Q: The target is the CHC2 zinc finger domain-containing protein from Eubacterium callanderi, or possibly one domain of it.

Target sequence: MTTKEKADLIKASLTMRELLGMYGLARNSRHNRIPCPIHDGKDRNFSFTDFGFKCFVCGAEGGLVHFVELYRGLSFEAALEEINGRFRLWEDYPELESVESSRNQHKKDS

Starting binder: SNRELRRLFREAARLAKGPKAEELEALFERALERIRSPVQQRIIELFAEREIRLFERNGAGNPADVDEFRSRMFDFLQERLQQ

Backbone model:
Amino acid sequence: MTTKEKADLIKASLTMRELLGMYGLARNSRHNRIPCPIHDGKDRNFSFTDFGFKCFVCGAEGGLVHFVELYRGLSFEAALEEINGRFRLWEDYPELESVESSRNQHKKDS
Amino acid sequence: SNRELRRLFREAARLAKGPKAEELEALFERALERIRSPVQQRIIELFAEREIRLFERNGAGNPADVDEFRSRMFDFLQERLQQ
């Protein structure tokens, strides 16, 4: 699978709350506001929607994958693999990997 | 195989009853016919599963929420069909 396809799977399947949950963040937060995990703030200045975030103090903002890049200090590609390590989005579909590599080979897999 | 995609589209159609539902259902049929890539089918499956989950979390039945659900499904699929 290409890097773009992996990112598309993540953006199609997860919300920010689910993503933050992999790090134990935002479990019972009302109004989708938490202390910013990027700059370790004390006040609830990190705001998120289902699809993105913004901190009104440090200015960190972006989507699901970018949060992991900032929070973990990872490259874009490493962030994709860390997310997949928790959510297993493409490891349960080996045909997705082989179809891209096999130049349109069509298979039915379990 | 597009069996799971058909199942998800049937569930989405059930939830999206109302004005313009027929346009969405026609788009579903077109997507089933034209989108043959297993990767693209899986992306659409994950999108549909999440949208159904979010719609049901919000207490389905509010007409504005139904309209939003229908619009998000339509726009997503139309974009995928344009490649």

A: All structures here, and every call on whether binding rises, falls or holds, come from computation rather than measurement.

Q: The first trial is F47M with E51M. Binder F47 grazes target A12, and binder E51 grazes target F51. If we introduced both, should we expect improvement?

A: No, expect no meaningful change, so the parent sequence stays. M47 still brushes A12, while M51 has no lasting contact. Small gains and losses elsewhere may cancel out.

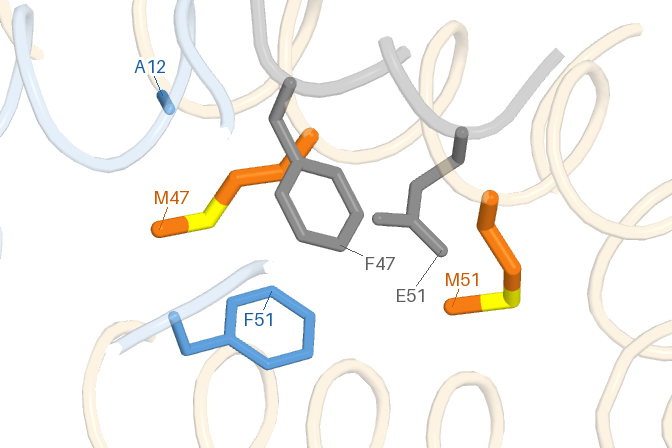
F47M and E51M near target A12 and F51, with old side chains in gray, new ones in orange and target residues in blue. Dashes in these pictures mark polar contacts in a single prediction; some don't hold up in repeat predictions, and the text doesn't count them.

Q: Say we engineered L5I into the binder's first helix, where L5 stays clear of the target. Gain, loss, or no real change?

A: A predicted gain, and L5I enters the parent sequence. I5 stays clear too, and binder L46 loses touch with target L9. The contacts don't explain the benefit.

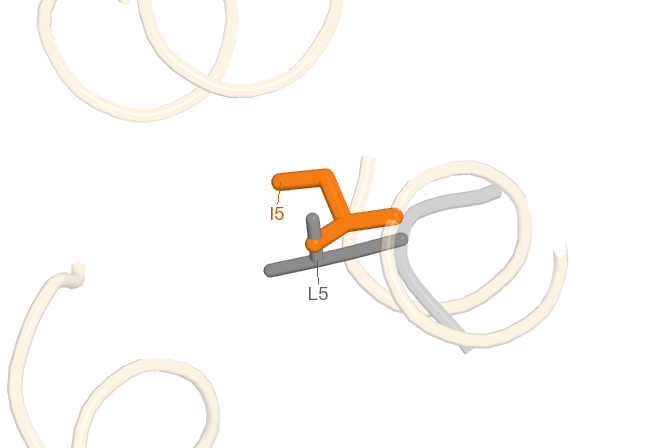
L5I, with no target residue close enough to draw.

Q: In the third helix, binder Q40 skims target E5, and binder R53 forms a salt bridge with target E18. Does Q40R with R53L retain, exceed or fall short of the parent's predicted binding?

A: It is predicted to fall far short, with no reliable placement on the target. Leucine cannot pair with E18, which is a plausible cause, but Q40R may share the blame.

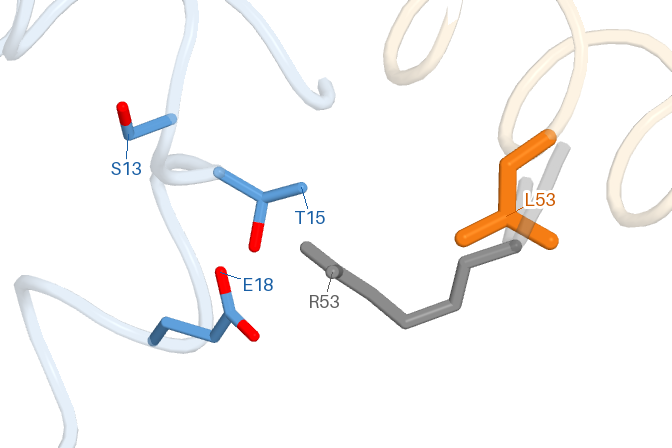
R53L beside target S13, T15 and E18.

Q: Binder L46 rests against target S13, and binder R57 pairs with target D50. Verdict on L46F with R57K?

A: Strongly detrimental in the prediction. F46 reaches target L9 as well as S13, but K57 loses the salt bridge, and binder R42 lets go of target Y93. The ring may be too bulky, the lysine too short, or both.

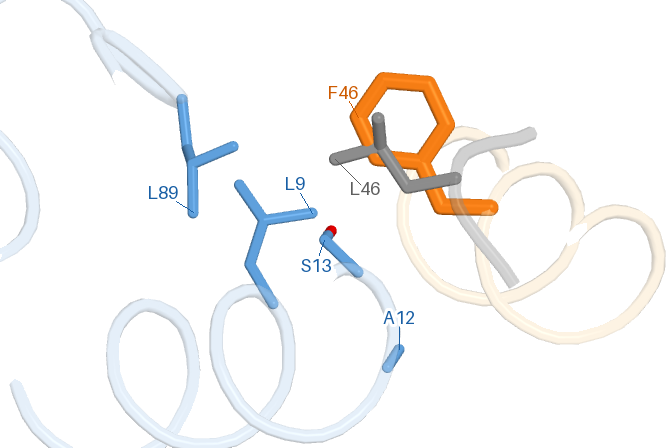
L46F among target L9, A12, S13 and L89.

Q: Binder R50 hydrogen-bonds to the backbone of target K11, A12 and L14, and also contacts S13 and F51. Binder L54 lies against target T15, D50 and F51. Is R50K with L54I tolerated without loss of predicted affinity?

A: Yes, and predicted affinity even improves, so both join the parent sequence. K50 keeps the bonds to K11 and L14 and lies along L14, T15 and F51. I54 holds D50 and F51, and binder L46 now meets target A12. The pair may fit this loop more neatly, though neither edit can be credited alone.

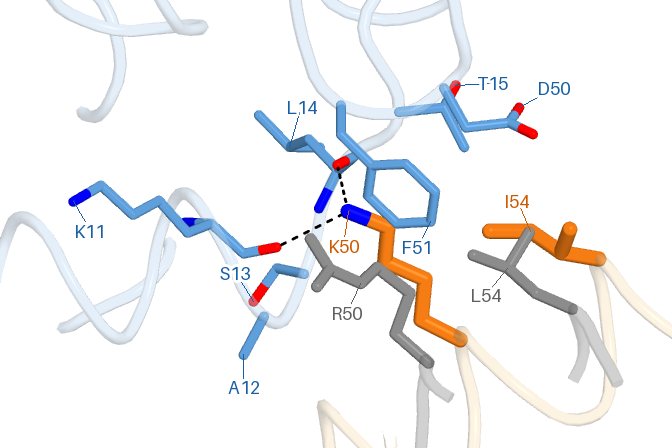
R50K and L54I with target K11 through T15, D50 and F51.

Q: Binder V39 touches target M1 and E5, and binder I43 touches target D8 and L9. Is V39R with I43Y expected to bind less well than the parent?

A: Yes, much weaker binding is predicted, and no trustworthy arrangement of the complex emerges. Both edits put long or bulky side chains where compact, nonpolar ones meet the target's first helix, so crowding is a reasonable guess.

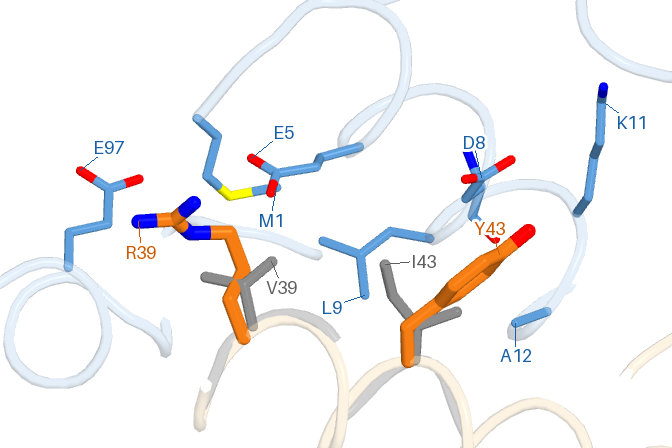
V39R and I43Y laid onto the earlier design's pose, near target M1, E5, D8, L9, K11, A12 and E97.

Q: Binder K50 bonds to the backbone of target K11 and L14, and binder R72, in the fourth helix, leans on target F51. If we introduced K50R with R72D, should we expect improvement?

A: No, expect a steep decline. The binder shifts, R50 keeps the backbone bond to K11 but not L14, and both D72 and binder I54 are out of touch with F51. Arginine at 50 was already compatible with the starting interface, so suspicion falls more on the short, acidic D72, though it isn't isolated.

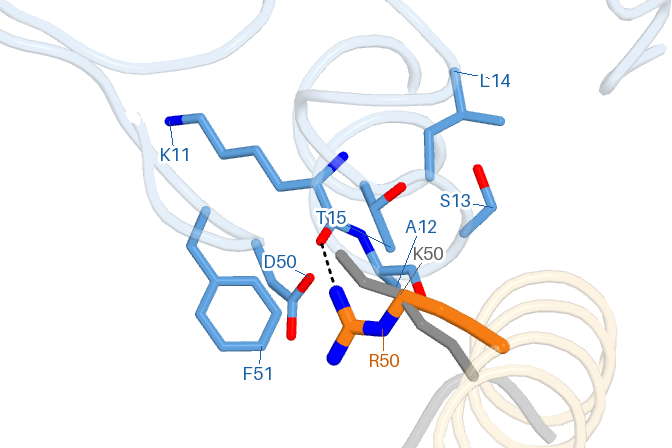
K50R with target K11 through T15, D50 and F51.

Q: Say we engineered V39G and I54L. Binder V39 contacts target M1 and E5, and binder I54 contacts target D50 and F51. Gain, loss, or no real change?

A: A large predicted loss, leaving the binder's position uncertain. Leucine served at 54 in the starting design, which makes glycine the likelier culprit: it removes the side chain and tends to loosen a helix.

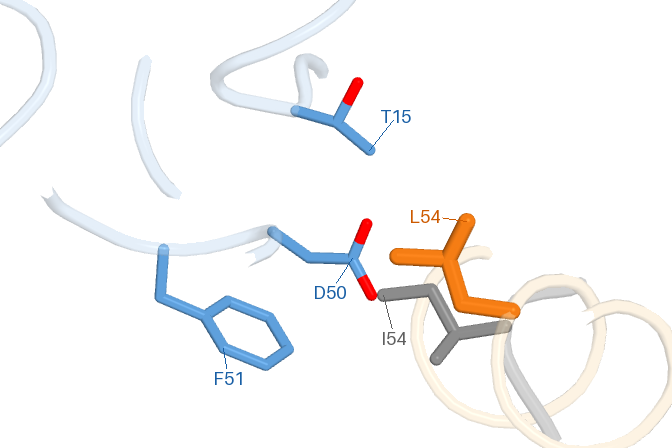
I54L beside target T15, D50 and F51.

Q: Binder R42 hydrogen-bonds to target Y93 and lies against Y93 and L96, while binder R72 touches target F51. Does R42Y with R72F retain, exceed or fall short of the parent's predicted binding?

A: It falls short in the prediction. Y42 meets target L9, L96 and V99 but leaves Y93, and F72 meets target K11 and F51. Binder K50 no longer nestles against target L14 and T15. The new aromatic contacts apparently don't repay what is disturbed.

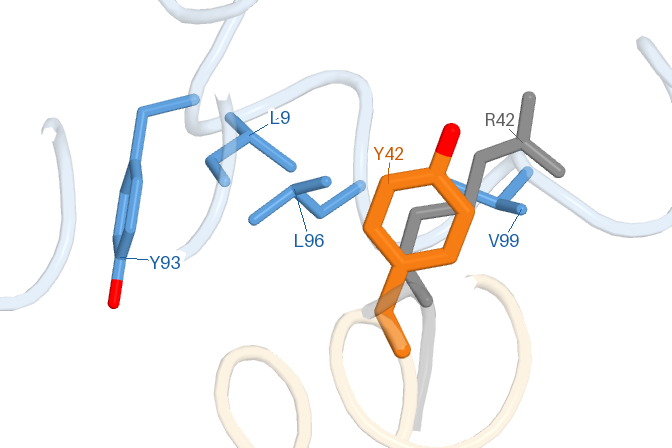
R42Y with target L9, Y93, L96 and V99.

Q: Binder R80 makes a salt bridge with target D8, though it also sits near the like-charged target K4. Binder R72 touches target F51. Verdict on R72S with R80Q?

A: Predicted to be highly detrimental. Neither S72 nor Q80 keeps hold of the target, and binder R42 and K50 lose some packing. Any relief of repulsion from K4 seems outweighed by losing the fourth helix's grip.

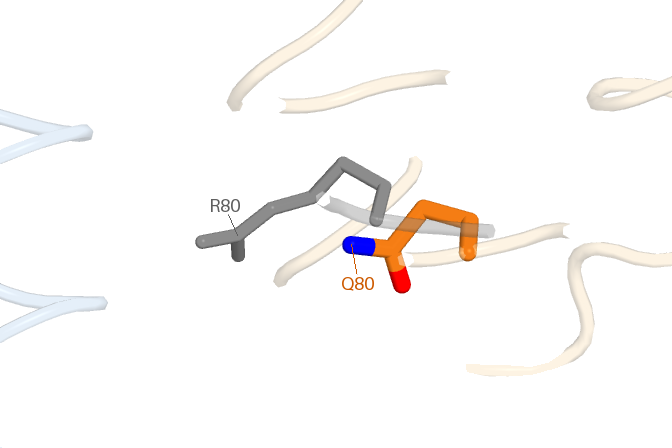
R80Q, with the old binder laid onto the new pose and no target residue close enough to draw.

Q: Binder R42 bonds to target Y93 and touches L96, and binder L46 sits against target A12. Is R42K with L46I tolerated without loss of predicted affinity?

A: No, much of the predicted affinity is lost. K42 still touches Y93 and L96 but makes no hydrogen bond, and I46 contacts A12 and Y93. Binder K50 swings from target K11, T15 and F51 toward S13 and E18. Isoleucine's branch near the backbone may seat the helix differently, although R42K could matter as much.

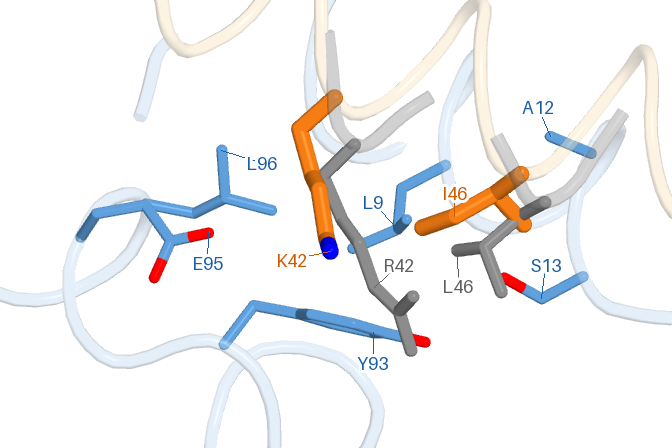
L46I and R42K with target L9, A12, S13, Y93, E95 and L96.

Q: Binder L27, in the second helix, makes no regular contact with the target. Is L27R expected to bind less well than the parent?

A: Yes, weaker binding is predicted. R27 doesn't engage the target either, so the contacts offer no explanation. Swapping a nonpolar side chain for a charge might unsettle the binder's own fold.

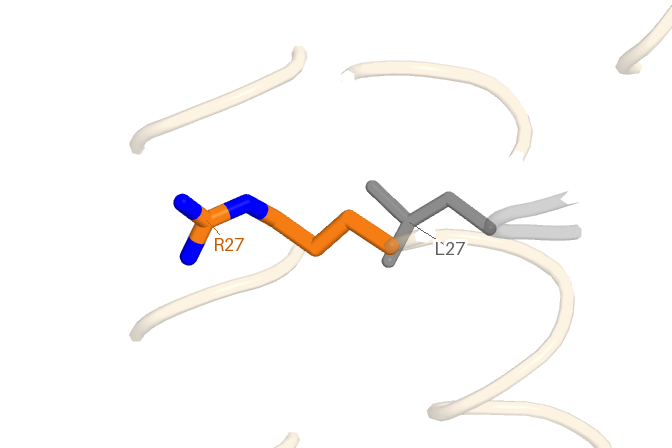
L27R, with no target residue close enough to draw.

Q: Binder R42 engages target Y93 and L96, and binder I54 engages target D50 and F51. If we introduced R42F with I54V, should we expect improvement?

A: No, expect a large decline. F42 abandons Y93 and L96 for target L9, while V54 keeps both its partners. As with tyrosine, a ring at 42 seems a poor stand-in for arginine, but the smaller valine may also contribute.

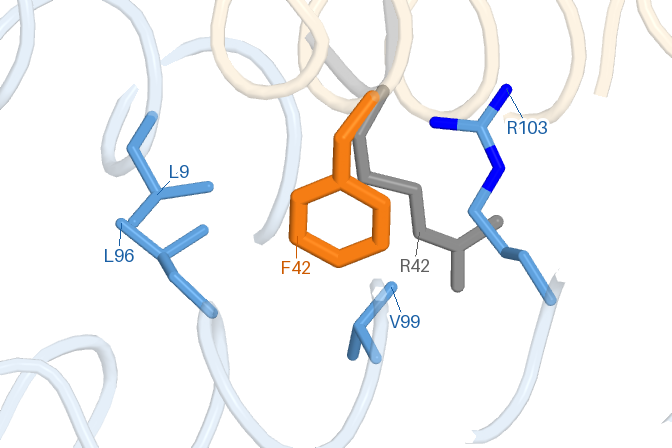
R42F near target L9, L96, V99 and R103, with the old binder laid onto the new pose.

Q: Say we engineered L46A, where binder L46 contacts target A12. Gain, loss, or no real change?

A: A predicted gain, and the parent sequence takes it. A46 touches both A12 and S13, and binder R53 gains a hydrogen bond to the backbone of target S13. A small, helix-friendly side chain probably lets the two helices settle together, which also fits the declines in the pairs containing F46 and I46.

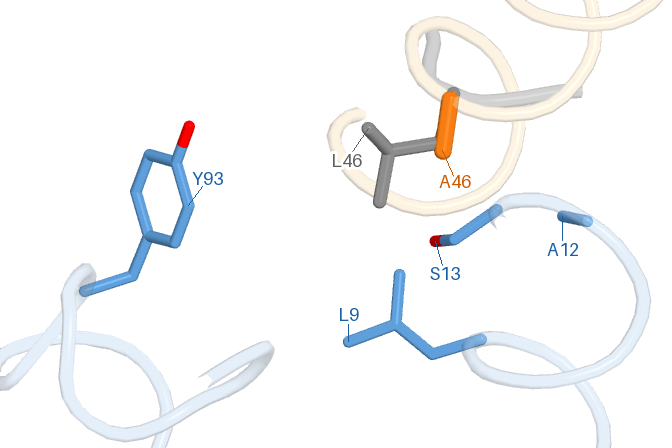
L46A with target L9, A12, S13 and Y93.

Q: Binder N2 is away from the interface, while binder V39 now contacts target M1, E5 and L96. Does N2Q with V39I retain, exceed or fall short of the parent's predicted binding?

A: It is predicted to exceed it, and both edits are carried forward. I39 keeps the same partners, Q2 has none, and binder K50 loses contact with target F51. Isoleucine may fill the space better without the length of arginine, but an indirect effect of Q2 is also possible.

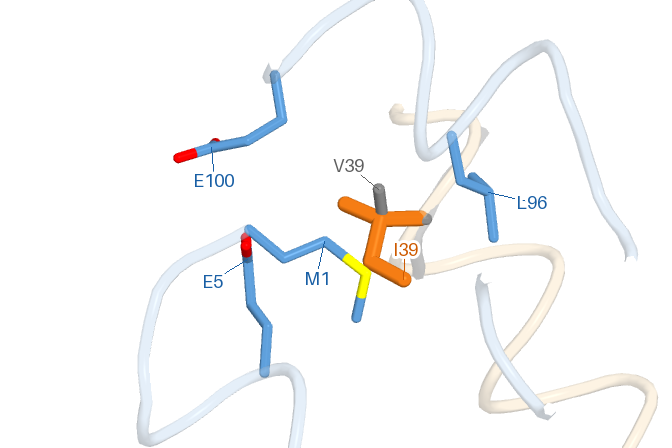
V39I with target M1, E5, L96 and E100.

Q: Binder I54 lies against target T15, D50 and F51. Verdict on I54R?

A: Detrimental, by prediction. R54 forms a salt bridge with D50 but gives up T15 and F51. Binder R57 loses its own bridge to D50, and binder R42 its bond to target Y93. The edit seems to trade one charge pair for another while sacrificing packing.

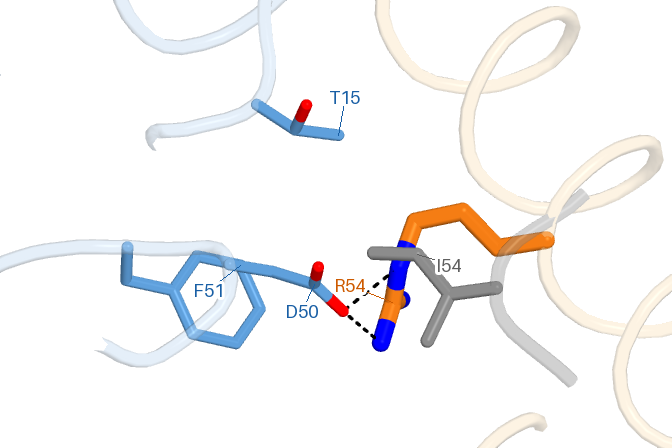
I54R beside target T15, D50 and F51.

Q: At that same binder position, facing target T15, D50 and F51, is I54V tolerated without loss of predicted affinity?

A: No, predicted affinity drops. V54 only brushes T15 and D50 and misses F51, and the bridge from binder R57 to D50 disappears again. Valine, one carbon smaller, appears too short to fill this spot.

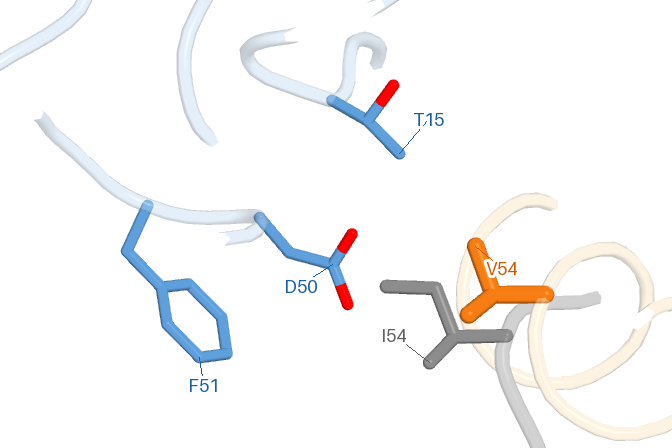
I54V beside target T15, D50 and F51.

Q: Binder E51 lightly touches target F51, and the binder's terminal Q83 lightly touches target K4. Is E51P with Q83L expected to bind less well than the parent?

A: Yes, far weaker binding is predicted. Neither new residue holds a contact, binder K50 leaves target A12, binder I54 leaves F51, and binder D65 comes near the like-charged target D50. The pair containing E51M was tolerated, so the likely trouble is proline distorting the main binding helix, though Q83L isn't ruled out.

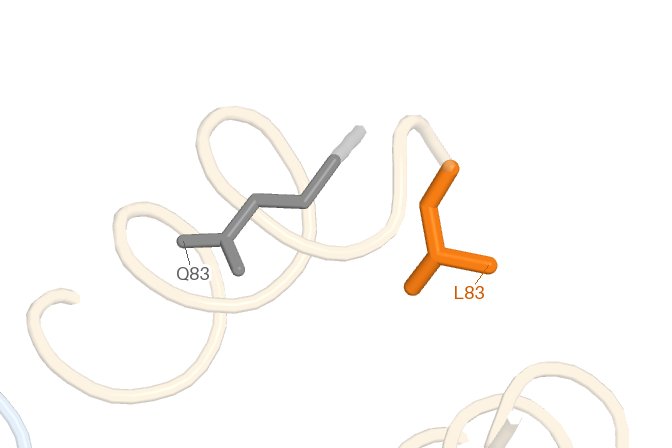
Q83L, with the old binder laid onto the new pose and no target residue close enough to draw.

Q: Binder K50 bonds to the backbone of target K11 and L14 and lies against A12, L14 and T15. If we introduced K50L, should we expect improvement?

A: No, expect no meaningful change, and K50 stays. L50 touches only A12, while binder R42 moves from target Y93 to L9 and the backbone of L89. Those lysine hydrogen bonds seem less essential than they look, perhaps because burying a charge has a cost or because R42's new contacts compensate.

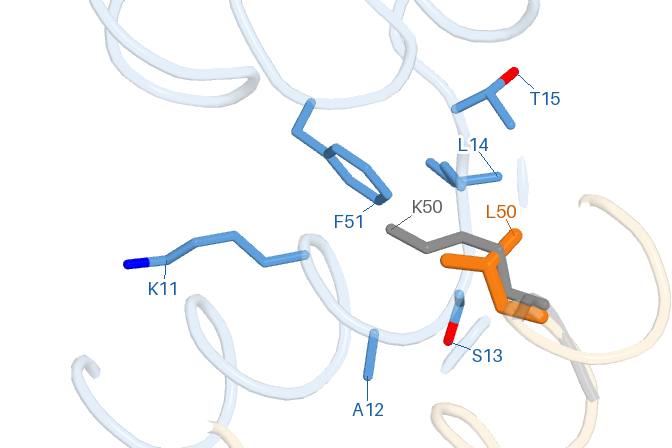
K50L with target K11 through T15 and F51.

Q: Which design comes out best overall?

A: The one carrying N2Q, L5I, V39I, L46A, R50K and L54I. It is predicted to bind far better than the starting binder, with a confidently modelled interface.

Final binder: SQREIRRLFREAARLAKGPKAEELEALFERALERIRSPIQQRIIEAFAEKEIRIFERNGAGNPADVDEFRSRMFDFLQERLQQ

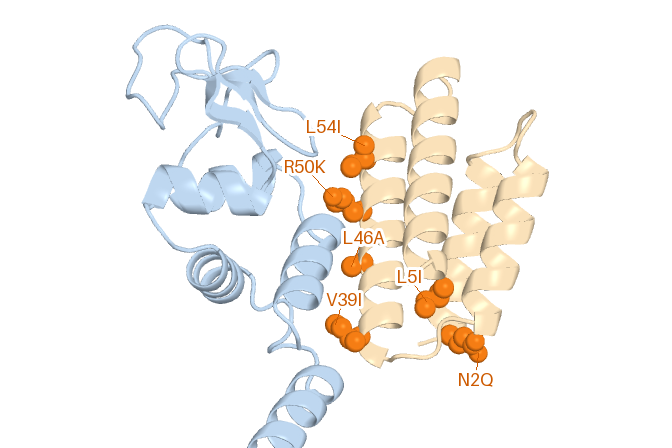
The whole final complex, with the target in pale blue, the binder in pale orange and side chains that differ from the start as orange spheres.

Q: What does this target want from a binder?

A: The predictions favor an unbroken third helix with closely sized side chains. That means isoleucine at binder 39 against target M1, E5 and L96, isoleucine at 43 against D8 and L9, a small alanine at 46 against A12 and S13, and isoleucine at 54 against T15, D50 and F51. Position 50 is more forgiving: lysine bonds to the target's backbone, but leucine does about as well.

They also favor keeping the surrounding arginines: binder R42 at target Y93, R53 at E18, R57 at D50, R72 at F51 and R80 at D8. Each was replaced only in paired edits, so its individual worth is uncertain, but every such pair declined.

The clearest things to avoid are valine or arginine at binder 54 and arginine at 27. Paired edits also argue against glycine or arginine at 39, tyrosine at 43, bulk at 46, aromatic rings at 42 and proline within the binding helix.